# Side-chain changes in a minibinder against a Photorhabdus protein

The surface covered by this binder consisted of short strands and their connecting loops. It offered exposed aromatic and aliphatic side chains, backbone groups available for hydrogen bonds, and a few charges. The target was a protein, or possibly one domain of it, encoded in genome segment 8/17 of Photorhabdus luminescens subsp. laumondii TTO1.

Target sequence: MIMGILTGSDTPIPGKSYIIHPYPAGDYATAVTVASIFHAAPGSVSLAIWESTVPYQKFECVGDGKGRGYLGFICRASPVSDRGAYLGYNAHEILICKAQYQQKWEDMVVVERPAGGFEWCMRKDDHLAFVGIQGHIQLKIFRDFTTTWGFTEWF

Starting binder, 89 residues: SLKKLLKEFKKWAKSLGDDLDEIIAEIIAIIYDNIPIIVKVKKKGKVSKKKIKKQVDLLLEWIKELDWEGHEKEKKYLKKILKKLKKLI

In silico complex, binder last:
Amino acid sequence: MIMGILTGSDTPIPGKSYIIHPYPAGDYATAVTVASIFHAAPGSVSLAIWESTVPYQKFECVGDGKGRGYLGFICRASPVSDRGAYLGYNAHEILICKAQYQQKWEDMVVVERPAGGFEWCMRKDDHLAFVGIQGHIQLKIFRDFTTTWGFTEWF
Amino acid sequence: SLKKLLKEFKKWAKSLGDDLDEIIAEIIAIIYDNIPIIVKVKKKGKVSKKKIKKQVDLLLEWIKELDWEGHEKEKKYLKKILKKLKKLI
């Protein structure tokens, strides 16, 4: 398998780990990051400067285990538990990394775009919502498509 | 110095207690994690000063766009710290 060399980003594969980032990464690269230091709100999610030695920027891709075709992402470094946590969203539609199990709010679909990169979608009510960026820093789900994402394998 | 700034910021953050609104606490957590990463990246020297300053500017812009709902003191302090951080880059 060509590990994303041709595109600079790959379709996520269960069992592999990724940096999740806006596509294209460009000269200025940021990555989805789990808050691991601030004790008052562990498992908060943001975009921070991509730094390969930061373990809370590493997300393990998993399948749903039920054959439904959904993916999930686990940050093992999430401070919420010793086993980490699933990436998902909260009641305010803000991305968080706090869940101990993959349920509806952690179910994801990733769709490759013809021009490169991916639409990153999550289940919301009876539809799919797009993961996007608000204010350059915060991640939320949106009705409209606002961000193209890349998944770069973490070795 | 960046070390002094980071120490002051961590001390301030610890002083905030449990009276924070959930949304405000998440905003502070995002900034709180961004700052040490900025310091680490600056120390490693692999990312240009221009790019690091851009991240600080994005944080400042983001803070301005948020609804702080009675947490104006926290907003003001975070702006002050980010401006100091930018000068030290």

All structures and effects on binding described here were computed, not measured.

In the starting model, binder helices 1 and 2 gathered around target Phe38. Helix 2 also formed salt bridges from Glu26 to target Lys98 and from Lys44 to target Glu51. Helix 3 lay against target Tyr28 and the stretch from Gly135 to Gln138. Each design was made from the best one so far, called the parent, and compared with it.

## K51R and W62F

In the K51R/W62F design, predicted binding was stronger than in the parent. On binder helix 3, Lys51 had rested against target Asp27 and Tyr28, whereas arginine hydrogen-bonded to the backbone of target Ala29. Phe62 kept the tryptophan's contacts with target Gly135, Ile137 and Gln138, suggesting that a smaller ring sufficed. Binder Glu61 also gained a hydrogen bond to target His136. Neither change could be credited alone, and both were carried forward.

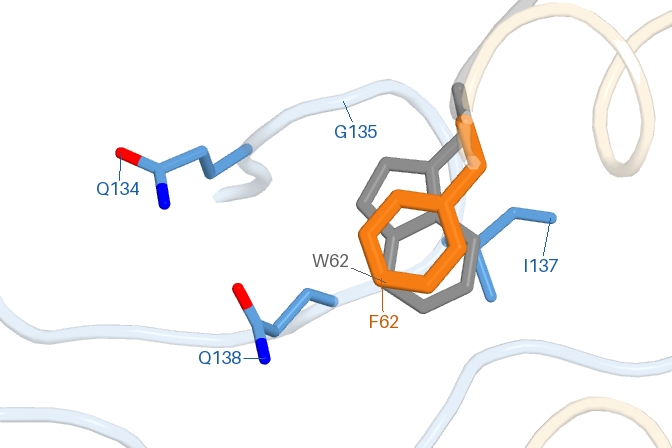
W62F, with the old side chain in gray, the new in orange, and target Gln134, Gly135, Ile137 and Gln138 in blue. Each close-up shows one of several predicted models, with close polar atoms joined by dashes; only those that persist from model to model count as bonds in the text.

## L58A

The predicted affinity class for L58A was unaltered. Leucine on helix 3 had touched target His136, and alanine met both His136 and Ile137, although binder Glu61 lost its hydrogen bond. Leucine's bulk therefore seemed dispensable. The parent was retained.

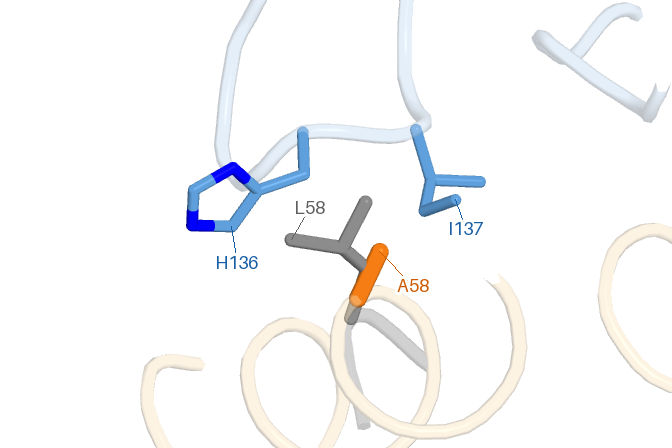
L58A beside target His136 and Ile137.

## L58N

The computed annotation for L58N was affinity-enhancing. Asparagine touched target His136 and Ile137, as alanine had, so those contacts alone did not explain the gain. New hydrogen bonds from binder Asn34 to target Ser46 and binder Lys50 to target Tyr28 may have helped, although others were lost. Asn58 joined the parent.

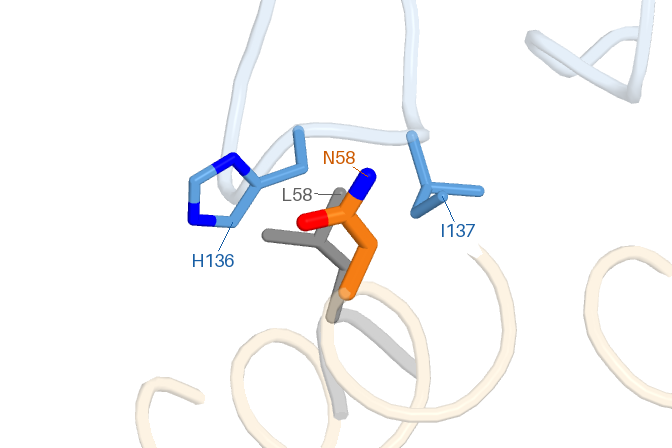
L58N beside target His136 and Ile137.

## G17H and F62A

G17H with F62A was predicted to bind more loosely than the parent. Gly17, in a binder loop, had grazed target His39 and Ala40, while histidine found no lasting partner. Ala62 kept contact with target Ile137 but lost Gly135 and Gln138. Removing the ring plausibly left this patch poorly covered, though the loop change may have contributed. Both were dropped.

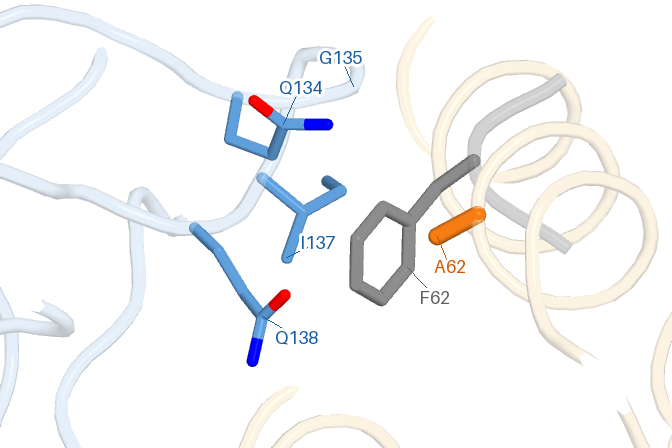
F62A with target Gln134, Gly135, Ile137 and Gln138.

## V47Y and E65S

Following V47Y and E65S, modelled affinity stayed near the parent's. Binder loop residue Val47 had leaned on target Ile49 and Glu51. Tyrosine kept the Ile49 contact and hydrogen-bonded to Glu51 and the backbone of target Trp50. Binder Arg51 lost its own bond to that backbone, so gains and losses may have cancelled. Position 65 on helix 3 remained peripheral, and the parent stood.

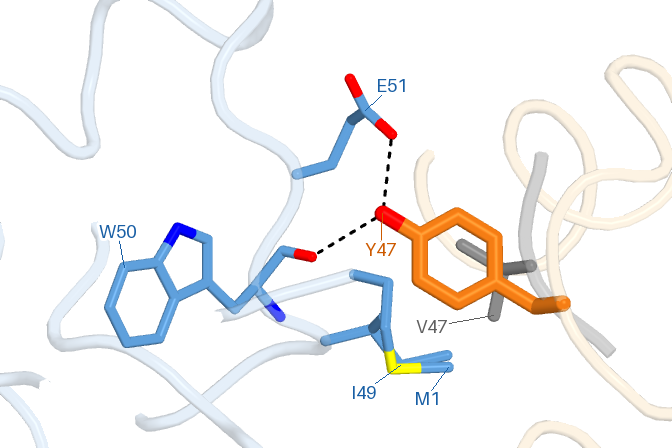
V47Y with target Met1, Ile49, Trp50 and Glu51.

## G17L and F62W

Upon G17L and F62W, the complex was predicted to form less readily. Leu17 reached target Phe38 and His39, but neighbouring binder Leu16 lost its contacts with those same residues. Restoring tryptophan at position 62 kept target Gly135 and Ile137 covered while giving up Gln138. Either loss could have mattered, and neither change was kept.

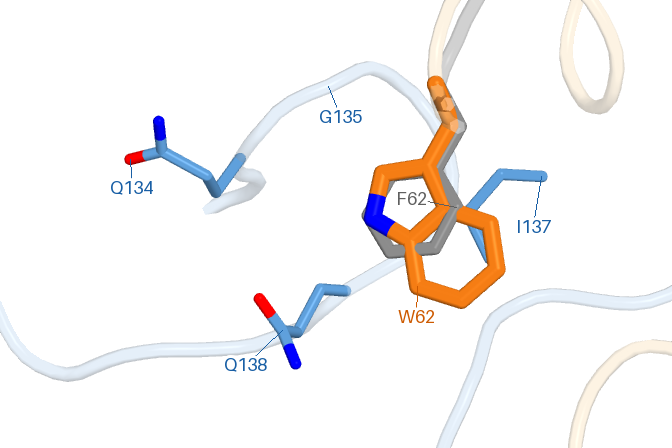
F62W with target Gln134, Gly135, Ile137 and Gln138.

## Q55Y and E65L

In the Q55Y/E65L design, computed binding was far weaker than in the parent. Gln55 on helix 3 had hydrogen-bonded to the backbone of target Leu47 and touched Ile49. Tyrosine did both and also reached target Thr30, Ala48 and Ile137, while Leu65 stayed at the margin. However, binder Ile30 lost contact with target Ile137 and Gln138, so the larger ring may have disturbed neighbouring packing. The pair was discarded.

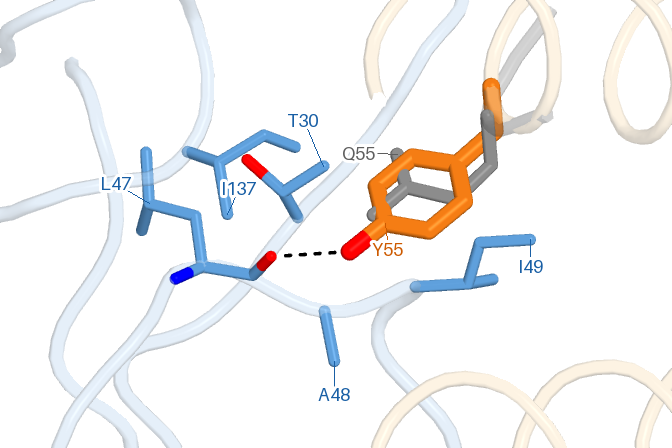
Q55Y among target Thr30, Leu47, Ala48, Ile49 and Ile137.

## A29E and V47R

With A29E and V47R, predicted affinity was compromised. Ala29 on helix 2 had sat against target Phe38, and glutamate added hydrogen bonds to the target backbone from Phe38 to Ala41. Arg47 gave up valine's contacts with target Ile49 and Glu51. That loss, or the cost of stripping water from a carboxylate, may have outweighed the new bonds. The parent remained.

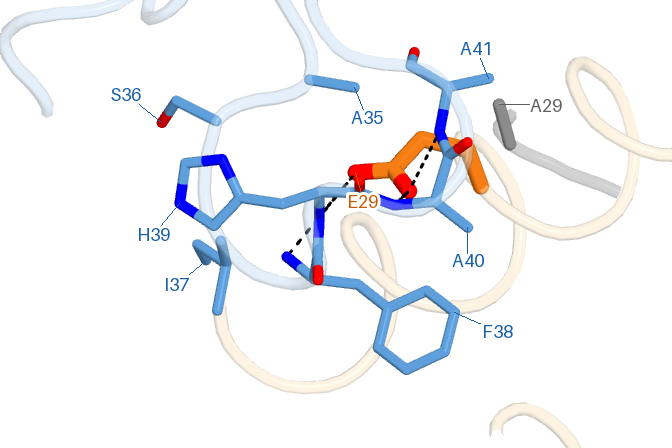
A29E beside the target stretch from Ala35 to Ala41.

## L20V and E22S

L20V with E22S was computed to be affinity-reducing. Binder loop residue Leu20 had touched target Phe38, and Glu22 on helix 2 had hydrogen-bonded to target His92. Neither replacement held a steady contact, probably because both were shorter. They were not carried forward.

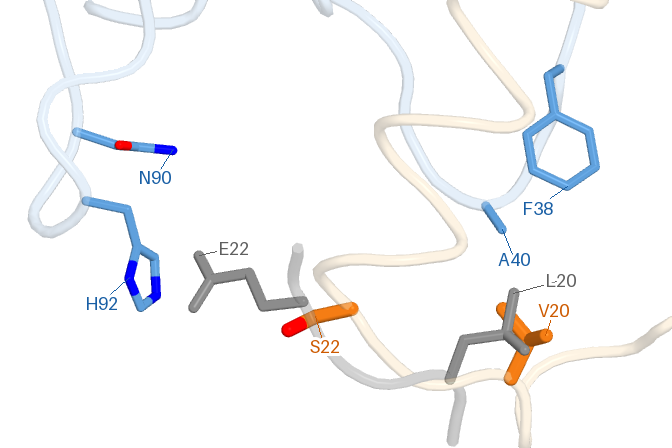
E22S and L20V with target Phe38, Ala40, Asn90 and His92.

## K14Q

The prediction flagged K14Q as probably looser than the parent. At this helix 1 position, lysine and glutamine both only brushed target His39. Elsewhere, binder Lys50 lost its hydrogen bond to target Tyr28, and binder Lys40 gained one to target Thr53. The contacts offered no clear explanation, and Lys14 stayed.

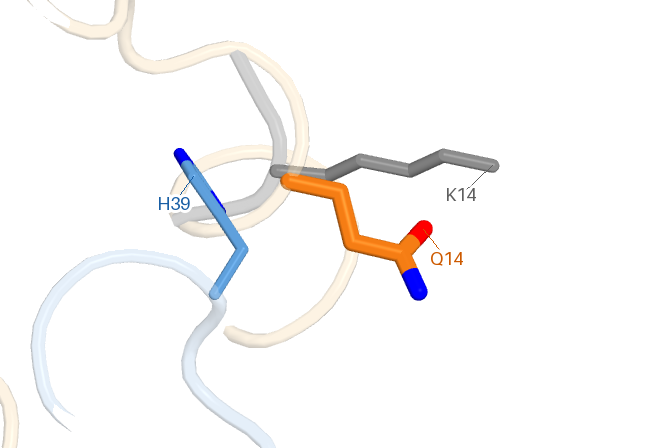
K14Q near target His39.

## K40R and N58E

Following K40R and N58E, modelled affinity decreased sharply relative to the parent. Arg40 on helix 2 hydrogen-bonded to target Thr53, which lysine had only skimmed. Glu58 kept target His136 but lost Ile137, and the Asn34 and Lys50 hydrogen bonds that the binder had gained with Asn58 disappeared. A negative charge may have suited position 58 poorly, but its effect was not isolated. Both changes were rejected.

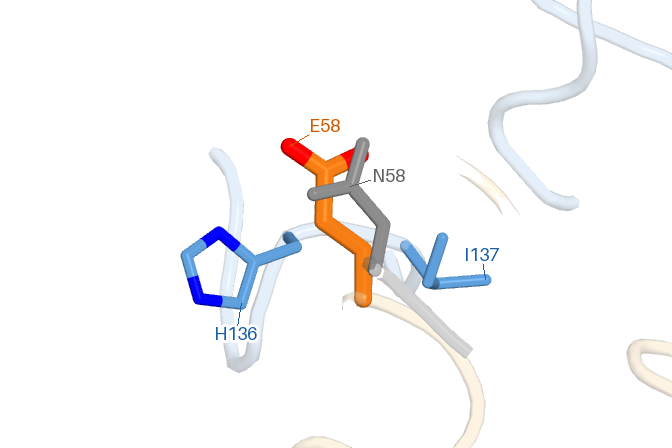
N58E beside target His136 and Ile137.

## E22N and F62Y

Upon E22N and F62Y, the complex was expected to form less readily. Binder Asn22, like serine before it, lost target His92. Tyr62 preserved phenylalanine's contacts and added a hydrogen bond to target Gln138, but binder Ile30 lost contact with that residue, and binder Lys50 left target Tyr28. The added bond apparently could not offset these losses. The parent was kept.

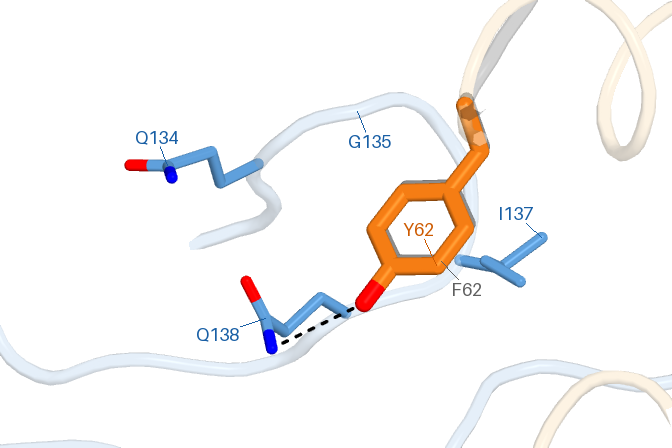
F62Y with target Gln134, Gly135, Ile137 and Gln138.

## D33E and P36A

In the D33E/P36A design, predicted binding was stronger than in the parent. Glu33 on helix 2 kept aspartate's contacts with target Ala35 and the Ser36 backbone, and added a hydrogen bond to the Ser36 side chain. Binder Pro36 had made no steady contact, and alanine only grazed target Ile37. Glutamate's longer reach, a more regular helix without proline, or both may have helped, even though binder Leu16 and Leu20 left target Phe38. Both changes entered the parent.

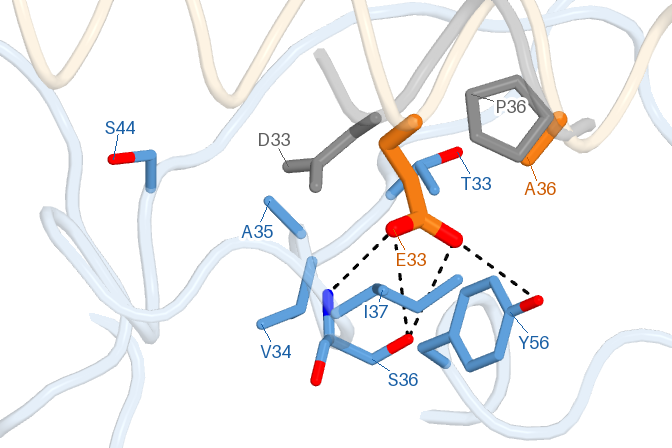
D33E and P36A with target residues including Ala35, Ser36 and Ile37.

## I27V and I31V

For I27V with I31V, the computed affinity class was unaltered. Neither helix 2 position held a steady target contact before or after, which probably explained why trimming them mattered little. The isoleucines were retained.

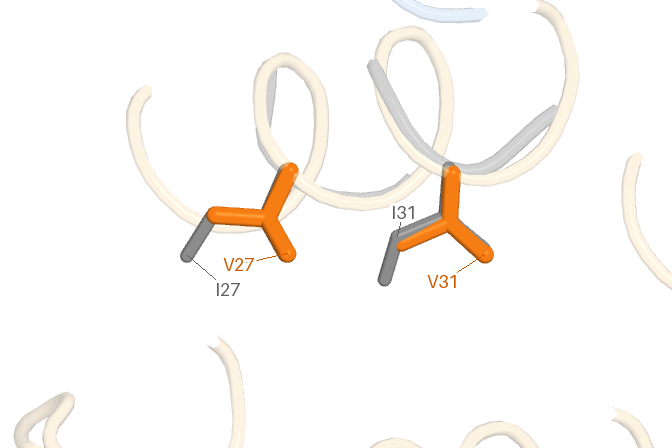
I27V and I31V, with no target residue close enough to be drawn.

## I30H and N58W

The predicted annotation for I30H with N58W was affinity-neutral. Ile30 on helix 2 had lain against target Val45 and Ser46, whereas histidine hydrogen-bonded to target Ser44, Gln138 and the Val45 backbone. Trp58 reached target Tyr28 and added a hydrogen bond to His136. Losses elsewhere, including the bond from binder Asn34 to target Ser46, may have balanced these gains. Neither change was adopted.

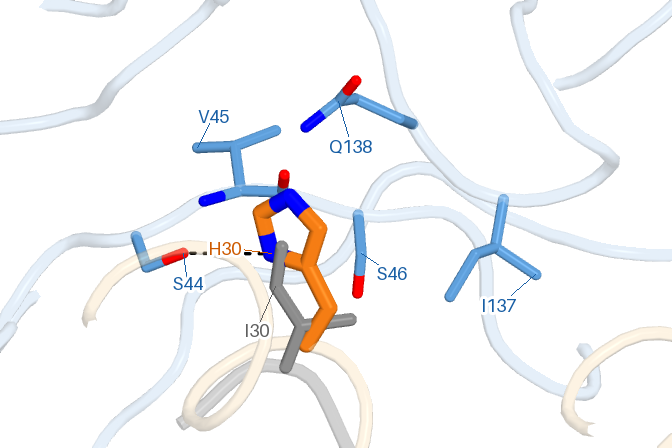
I30H among target Ser44, Val45, Ser46, Ile137 and Gln138.

## The resulting binder

The best design carried D33E, P36A, K51R, L58N and W62F. It was predicted to bind far better than the start, with a confidently modelled interface.

Final sequence: SLKKLLKEFKKWAKSLGDDLDEIIAEIIAIIYENIAIIVKVKKKGKVSKKRIKKQVDNLLEFIKELDWEGHEKEKKYLKKILKKLKKLI

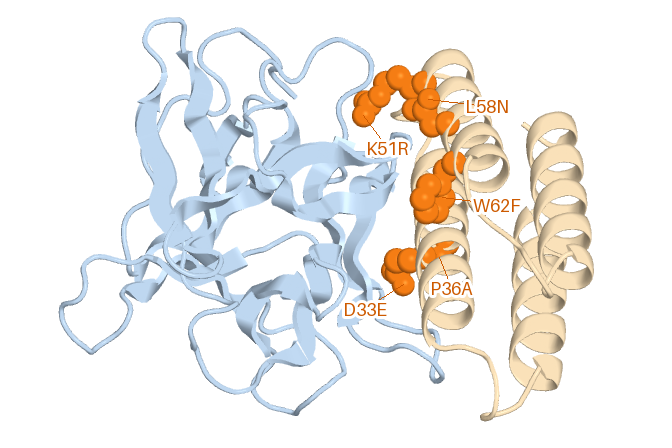
The final complex, with the target pale blue, the binder pale orange, and side chains that differ from the start as orange spheres.

## What this target wanted

On binder helix 2, the predictions favored a design with nonpolar Ile28 and Ala29 against target Phe38, Glu33 bonded to target Ser36, and alanine in place of Pro36. Binder Ile30 and Asn34 met the target strand from Val45 to Ala48. Binder Glu26 and Lys44 supplied complementary charges, though neither was varied.

On helix 3, they favored Arg51 and Gln55 as hydrogen-bonding partners for the target backbone, neutral Asn58 beside target His136, and Phe62 over target Gly135, Ile137 and Gln138. Of the retained changes, only L58N was tested alone.

The predictions disfavored glutamine at binder position 14. Within paired changes, they also disfavored shortening Leu20 or Glu22, enlarging Gly17, replacing Phe62, and adding charges at positions 29 and 47. The designs with Tyr55 or Glu58 fared worst. Extra local contacts often came with losses elsewhere, so a new side chain was best judged across the whole interface.